Changing a minibinder against a PilZ domain-containing protein

The target is a PilZ domain-containing protein from Desulfoluna.

Target sequence: MEKRKHARFNSTNLLSYACVNAENTVVQQGMGKTLDVSEGGILLETHVPIDPSHRVQLDIGFRDDVVEMTGDVAYTRTGETGRSESGIRFGEHSEKDHEVLLKFIEGFQKV

Starting minibinder: MPLVIRYYLTLVGKKGIRLREVELTPEDLEDVREAARERNPEAARRVEAVVASGRDSEAKFSLPGMPAFILRKEVLQ

Here is the predicted structure of the unmutated complex.
């Protein structure tokens, strides 16, 4: 029986984010949890809803590797916990950044 | 005059590479405190020392499988 049902925070997949408007101004920032991730995007859980009109800058890390990724909001929804969930589609990024993303994906998918 | 307190988080990679600092909501801070308490007692002590500080302070801590973090407190008039 799972005693850690209080998964209010899935710290294995912590990230930080900033939302940027059309004028390149940061209008929202905070911390989120990765609910799912692939080479094309990430499903992000946050306490504060993300406005779909903004670009999202994501700071992602696995072990001692870190990368900044930028993406667009593909969709948003309210999750079962009442927290906000946002599907973010990654934009163009370098091979070096992609290598870190792949490590993050591998770490996230491990059982 | 009441103090204004803000908290910030930075992810830190190998060789001290720091990504952009972001401001935390109060709920984000509580998630950090809980994660540290549940996953790493030394991280929890460092996080709680920052929270308890009456002045600007910061601490670096780690969680299993994650890069290092810097939690920073800013105390404003």
């Amino acid at each position: 029986m799972e005693k850690r049902k209080h998964a209010r925070f899935n710290s294995t997949n912590l990230l930080s984010y900033a939302c940027v408007n059309a004028e390149n101004t940061v209008v929202q920032q905070g911390m989120g949890k990765t609910l799912d991730v692939s080479e094309g995007g990430i499903l992000l859980e946050t306490h504060v809803p993300i406005d779909p009109s903004h670009r999202v800058q994501l700071d992602i890390g696995f072990r001692d590797d870190v990368v900044e990724m930028t993406g667009d909001v593909a969709y948003t929804r309210t999750g079962e916990t009442g927290r906000s969930e946002s599907g973010i589609r990654f934009g163009e990024h370098s091979e070096k950044d992609h290598e870190v993303l792949l490590k993050f994906i591998e770490g996230f998918q491990k059982v | 005059m009441p103090l204004v307190i803000r908290y910030y988080l930075t992810l830190v990679g190998k060789k001290g590479i720091r990504l952009r600092e972001v401001e935390l909501t109060p709920e984000d801070l509580e998630d950090v405190r809980e994660a540290a308490r549940e996953r790493n007692p030394e991280a929890a002590r460092r996080v709680e020392a920052v929270v308890a500080s009456g002045r600007d302070s910061e601490a670096k801590f780690s969680l299993p499988g994650m890069p290092a973090f810097i939690l920073r407190k800013e105390v404003l008039q």

All structures and binding outcomes here are computed predictions, not measurements.

The first trial takes the starting design as its parent and makes two changes, K14L and D28S. The binder's Lys14, in the first strand, forms a backbone hydrogen bond with target Asp64 and a salt bridge with Asp65, while its Asp28, in the first helix, rests against target Met31. Predicted engagement falls relative to the parent. The new leucine only grazes Asp64, and the serine only grazes Met31 and His47. Removing a positive charge beside acidic residues is a plausible cost, though either change could be responsible. Both are dropped.

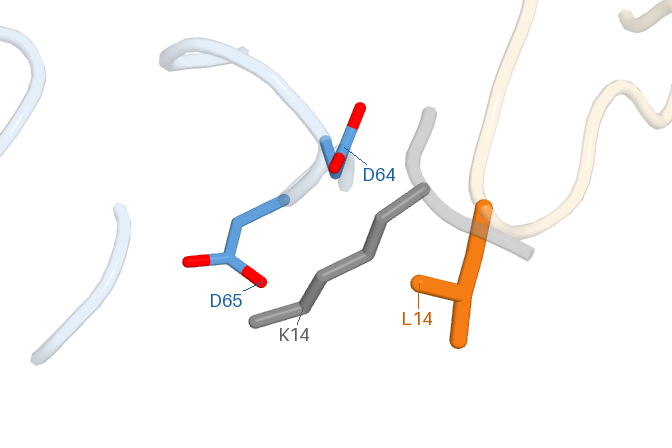
K14L beside target Asp64 and Asp65, with the old side chain in gray, the new one in orange and target residues in blue. Each close-up shows one of several predicted models, with close polar atoms joined by dashes; only those that persist from model to model count as bonds in the text.

Next come R39I and L63M. The binder's helical Arg39 brushes target Ser11 and Thr12, and its loop residue Leu63 brushes target Leu14. For this variant, binding probably deteriorates. Met63 settles against target Ser11, which Ile39 hardly reaches, but the binder's Met66 leaves target Asn13 and Leu14. The new contact may come at a neighbor's expense.

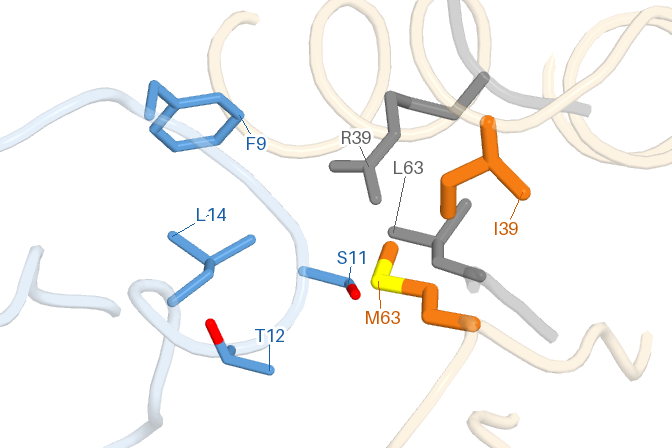
R39I and L63M with target Phe9, Ser11, Thr12 and Leu14.

L11R replaces a leucine in the binder's first strand that lies against target Asp59. The change is predicted to leave a poorer binder than the parent. Arg11 hydrogen bonds to the backbone of Asp59 without forming a salt bridge, and the binder loses contacts with target Gly30 and Met31. A nearby acid does not guarantee an ion pair, and the cost of shedding water from the arginine may go unpaid.

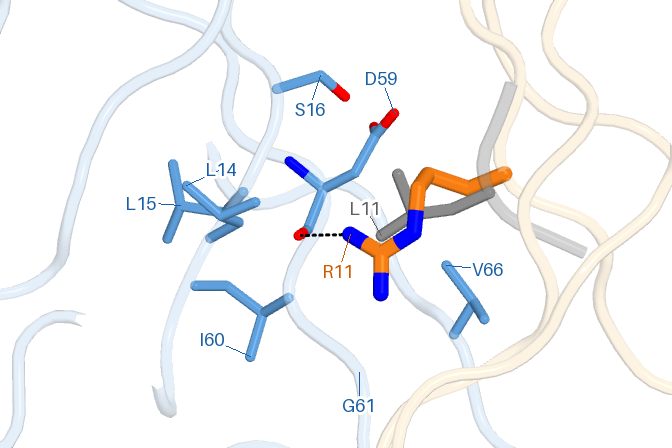
L11R with target Asp59 and neighbors including Leu15, Ile60 and Val66.

E21D shortens a binder loop residue that only skims target Gln29. In the model, this appears to compromise binding. Asp21 skims Gln29 just as before, while binder Val32 and Phe69 lose their contacts with target Met31 and Leu14, respectively. The local contacts do not explain the result.

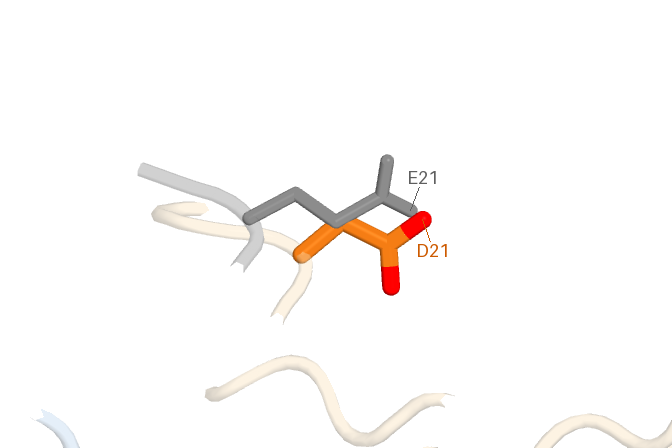
E21D, with no target residue close enough to be drawn.

E23K reverses a charge in the same binder loop, where Glu23 makes only a glancing contact with target Gly30. It makes predicted binding stronger. Lys23 lies against target Gln29 and forms a hydrogen bond to it through the backbone, and binder Arg20 sits closer against target Gln57. No salt bridge appears, so the gain may come from seating the loop better along the target's strand. E23K is carried forward in the new parent.

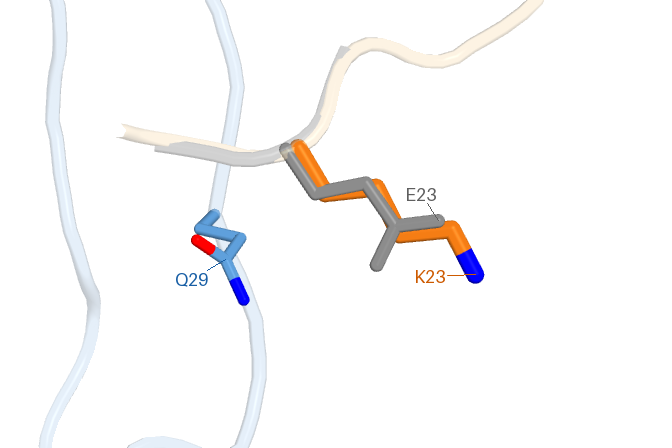
E23K beside target Gln29.

D31M alters the binder's first helix, where Asp31 touches target Met31 and Lys33, hydrogen bonds to His47 and forms a salt bridge with Arg83. Versus the parent, the variant is expected to bind worse. The new methionine spreads over target Leu14, Met31, Gly32 and Lys33, but the bonds to His47 and Arg83 are gone. Nonpolar contact seems a poor substitute for a carboxylate at this basic patch.

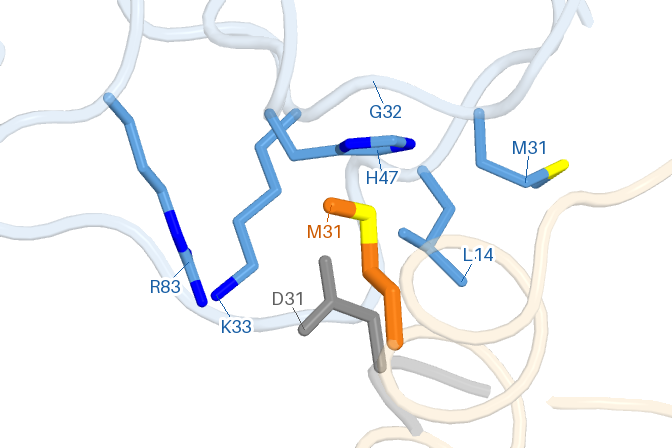
D31M among target Leu14, Met31, Gly32, Lys33, His47 and Arg83.

P67D replaces a binder loop proline that nestles against target Gly61, Phe62 and Val66. Its predicted effect on engagement is a large reduction from the parent. Asp67 meets target Arg63 and makes a backbone hydrogen bond with it, but gives up the proline's contacts, and binder Met66 leaves target Leu14. The ring probably both stiffens the loop and covers a nonpolar surface, jobs that suit aspartate badly.

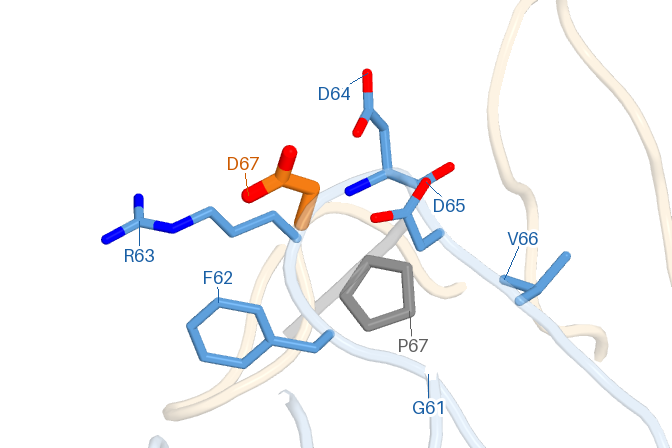
P67D beside the target stretch from Gly61 to Val66.

The next trial pairs K14R with M66L. Binder Lys14 holds target Asp64 and Asp65, and the binder's loop residue Met66 leans on target Leu14. Binding probably deteriorates sharply. Arg14 keeps the lysine's interactions but comes near the like charge of target Lys103, while Leu66 touches target Asn13 instead of Leu14. Charge repulsion or the loss of methionine's flexible reach could be at fault, and this trial cannot separate them.

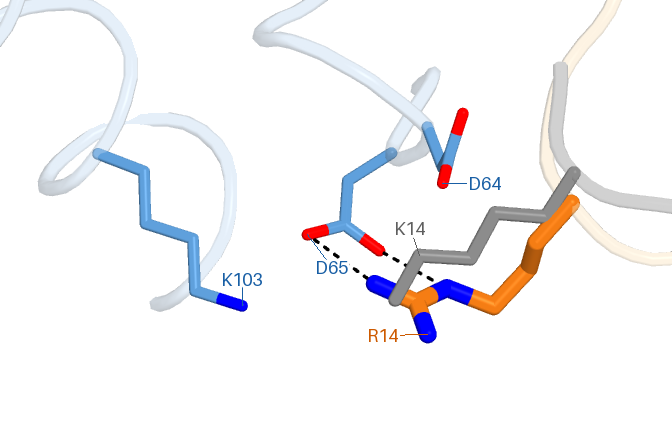
K14R with target Asp64, Asp65 and Lys103.

L63F puts an aromatic ring in the binder loop where Leu63 lightly touches target Leu14. Against the parent, it is predicted to give a poorer binder. Phe63 finds no lasting hold on the target, and contacts elsewhere are reshuffled, some gained and others lost. The extra bulk may disturb the loop without burying useful surface.

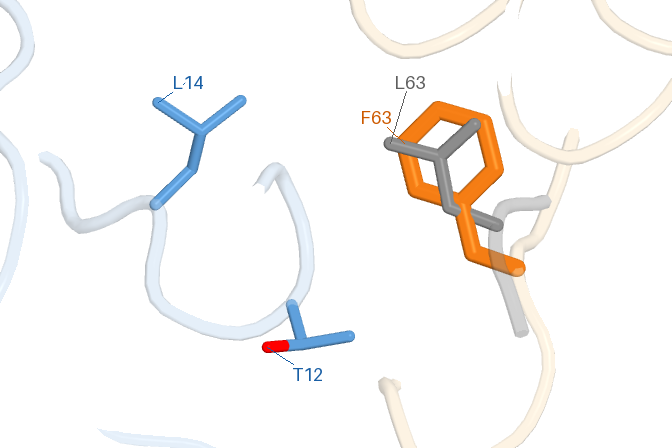
L63F near target Thr12 and Leu14.

V22Y and L63V are tried together. Binder Val22 sits in a loop against target Ser16, Gln29 and Gly30, and Leu63 is still at the fringe of target Leu14. The pair appears to compromise modelled binding severely. Tyr22 keeps the valine's partners and adds target Met31, while Val63 has no settled contact. The whole binder moves on the target, however, and its Lys14 loses the backbone bond to Asp64. Tyrosine may be too large for this spot, although L63V could contribute.

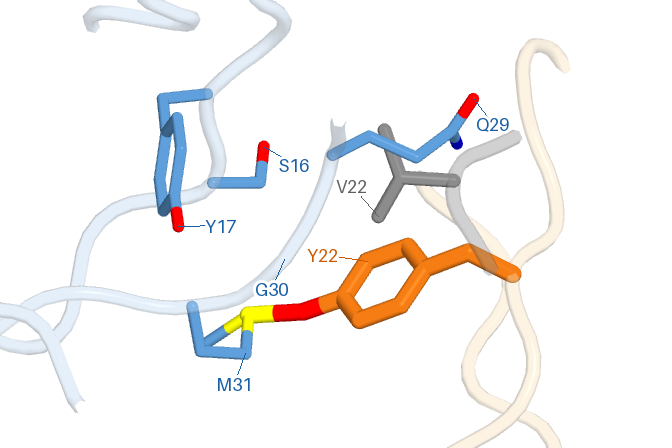
V22Y with target Ser16, Tyr17, Gln29, Gly30 and Met31.

E27D shortens a residue in the binder's first helix that rests on target His47 and shares a backbone hydrogen bond with it. This makes no real difference to predicted binding. Asp27 still touches His47 but lacks the hydrogen bond, which suggests that the bond contributes little. The parent keeps Glu27.

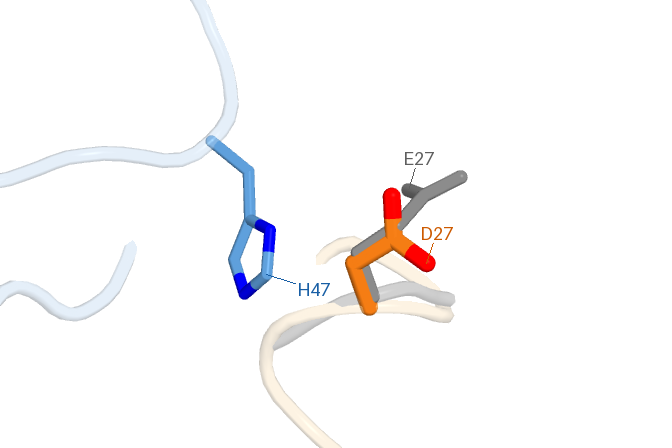
E27D beside target His47.

L9I swaps isomers in the binder's first strand, where Leu9 contacts target Met31. The variant is predicted to bind better than the parent. Ile9 meets the same methionine, and binder Leu24 closes in on it as Asp31 and Val32 withdraw. Binder Phe69 also lets go of target Leu14. The contacts offer no clear explanation, but isoleucine branches next to the backbone and favors strands, so it may steady this one. L9I joins E23K in the parent.

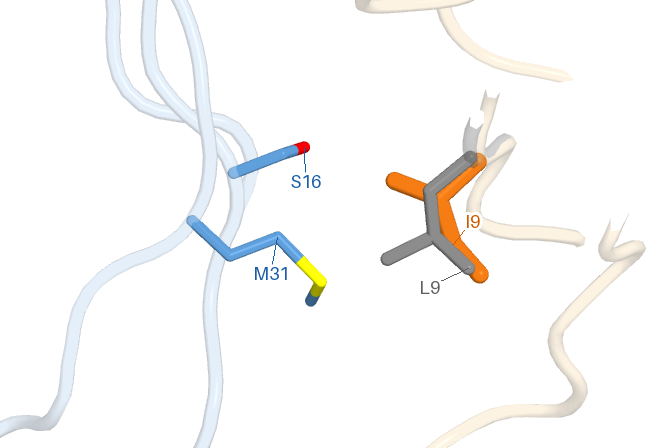
L9I with target Ser16 and Met31.

K14R now returns alone, at the binder lysine that engages target Asp64 and Asp65. Predicted engagement is comparable to the parent's. Arg14 preserves both the backbone hydrogen bond and the salt bridge, so either positive side chain seems to serve. This casts suspicion on M66L in the earlier pair, although the parent differs and the approach to target Lys103 does not recur. Lys14 stays.

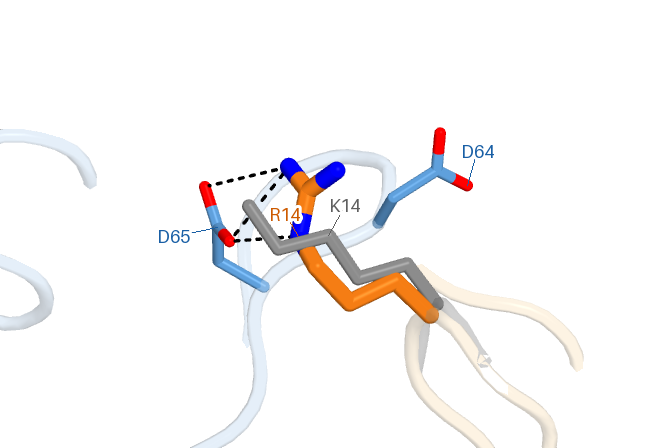
K14R with target Asp64 and Asp65.

E27Y revisits the binder glutamate lying against target His47. For this variant, binding probably persists unchanged. Tyr27 keeps both the contact and the backbone hydrogen bond. Since glutamate, aspartate and tyrosine fare alike, the position seems to need neither a charge nor a particular size. The change is not kept.

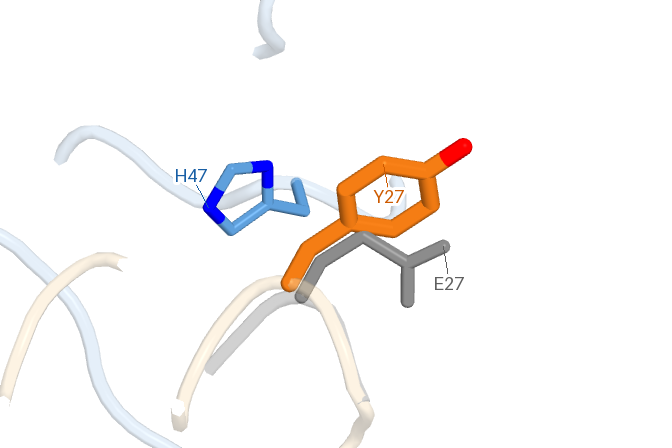
E27Y beside target His47.

R20L replaces a binder loop arginine that, in this parent, hydrogen bonds to the backbone of target Gln57 and forms salt bridges with Asp59 and Glu68. It is predicted to leave a far poorer binder. Leu20 does little more than brush Asp59, and binder Leu19 slips off target Val67. Leucine has no side-chain donor or charge to offer this polar, acidic surface, which likely explains the drop.

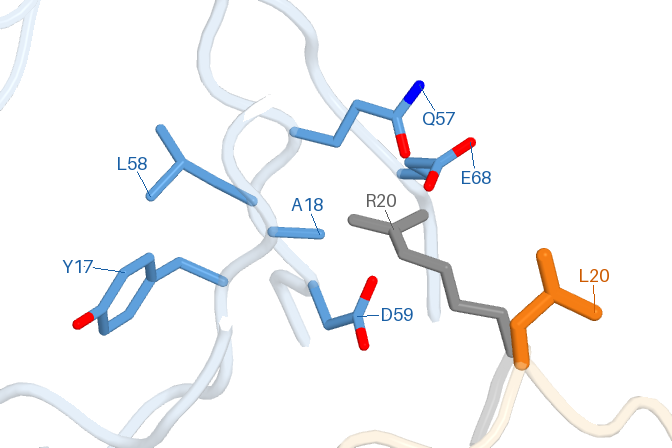
R20L with target residues including Gln57, Asp59 and Glu68.

L11F and R20W bring in aromatic rings, replacing the binder leucine beside target Asp59 and the arginine that links Gln57, Asp59 and Glu68. Together they appear to weaken computed binding greatly. Phe11 touches target Leu15, Asp59 and Val66, but Trp20 merely rests on Asp59, and binder Lys14 loses its salt bridge with Asp65. Losing the polar bonds at position 20 is a likely cause, as with R20L, though crowding by Phe11 cannot be excluded.

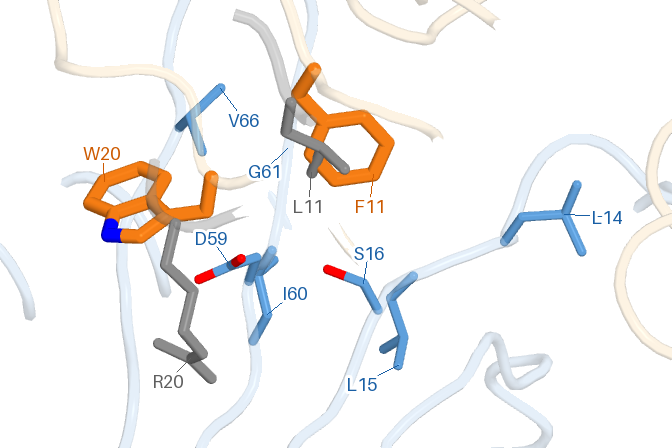
L11F and R20W with target residues including Leu15, Asp59 and Val66.

I17V and L19R follow. Ile17, in the binder's second strand, grazes target Val66, and the loop residue Leu19 lies across target Asp59, Val66 and Val67. The pair leaves predicted binding essentially no different. Val17 has no persistent contact, while Arg19 stays on Val66 and forms a salt bridge with Asp59 but leaves Val67. The ion pair may only offset the lost nonpolar contact. Neither change is retained.

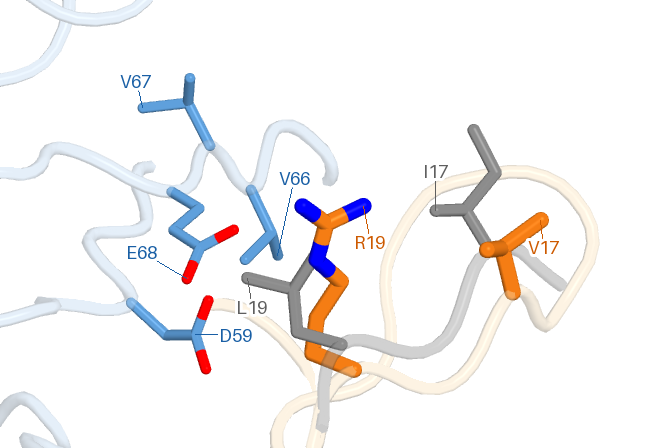
I17V and L19R with target Asp59, Val66, Val67 and Glu68.

L19Y and R20K alter adjacent binder loop residues: the leucine on target Asp59, Val66 and Val67, and the arginine bonded to Gln57, Asp59 and Glu68. Versus the parent, the variant is expected to bind better. Tyr19 lies against Val66 and Glu68. Lys20 touches target Ala18, hydrogen bonds to Gln57 and makes a backbone hydrogen bond with Asp59, while binder Leu11 gains target Val66 and Pro67 gains Arg63. The arginine's salt bridges are gone, so a positive, hydrogen-bonding side chain may matter more than those particular pairings. Neither change can be credited alone, and both enter the parent.

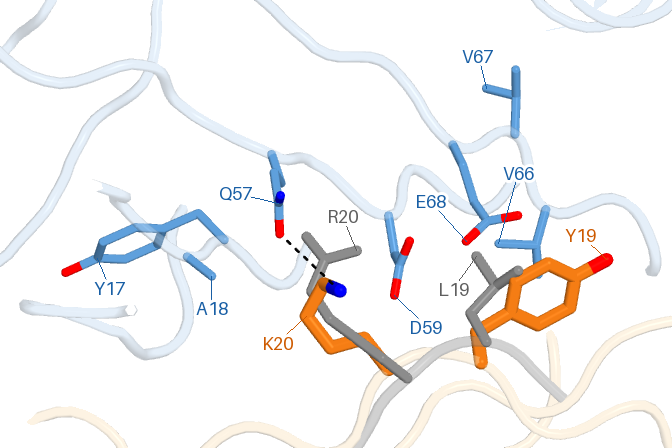
L19Y and R20K with target residues including Ala18, Gln57, Asp59, Val66 and Glu68.

F69L trims a residue in the binder's fourth strand that now only skims target Met31. Predicted engagement is about the same as the parent's. Leu69 skims Met31 too, and binder Pro67 loses touch with target Phe62. The ring seems to add little in this design, and the change is not adopted.

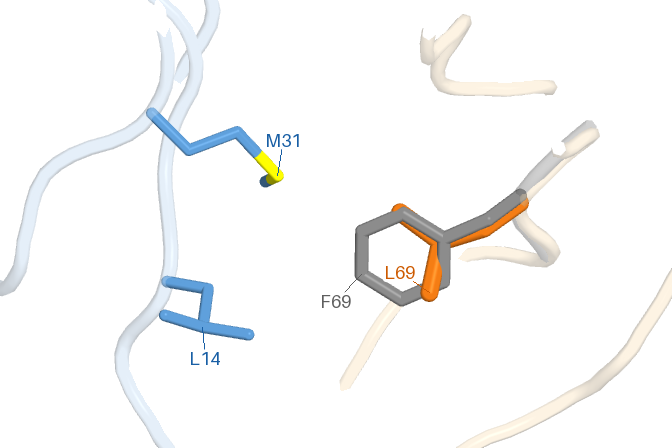
F69L near target Leu14 and Met31.

The best design overall carries L9I, L19Y, R20K and E23K. It is predicted to bind far better than the starting design, and its interface is modelled with confidence.

Final minibinder: MPLVIRYYITLVGKKGIRYKEVKLTPEDLEDVREAARERNPEAARRVEAVVASGRDSEAKFSLPGMPAFILRKEVLQ

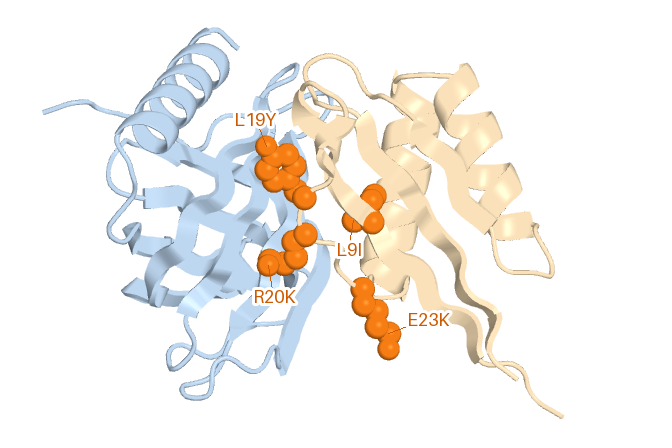
The final complex, with the target in pale blue, the binder in pale orange and side chains that differ from the start as orange spheres.

The predictions favor a binder that matches the target's acidic and basic patches. Binder position 14 suits lysine or arginine facing target Asp64 and Asp65. Position 20 suits a positive hydrogen-bond donor near target Gln57 and Asp59, with the lysine and Tyr19 combination faring best. Position 31 favors aspartate toward target His47 and Arg83, and position 23 favors lysine over glutamate beside target Gln29.

Between these polar anchors, the models favor nonpolar side chains of moderate size. Binder Ile9 and Leu24 cover target Met31, as does the polar Asp28, which also bonds to its backbone. Binder Leu11 sits by target Asp59 and Val66, and Val22 by target Ser16, Gln29 and Gly30. The binder's Gly65, Met66 and Pro67 loop is worth preserving, since it bonds to the backbone of target Arg63 and covers Leu14, Gly61, Phe62 and Val66. Positions 27 and 69 tolerate the substitutions tried.

The predictions disfavor nonpolar replacements at binder positions 20 and 31, arginine at 11, aspartate at 21 or 67, and phenylalanine at 63. Leucine at 14 or 66 and tyrosine at 22 also call for caution, though each was tried only alongside another change. Above all, they give little reward for a new contact that costs an established one at the polar anchors or the proline loop.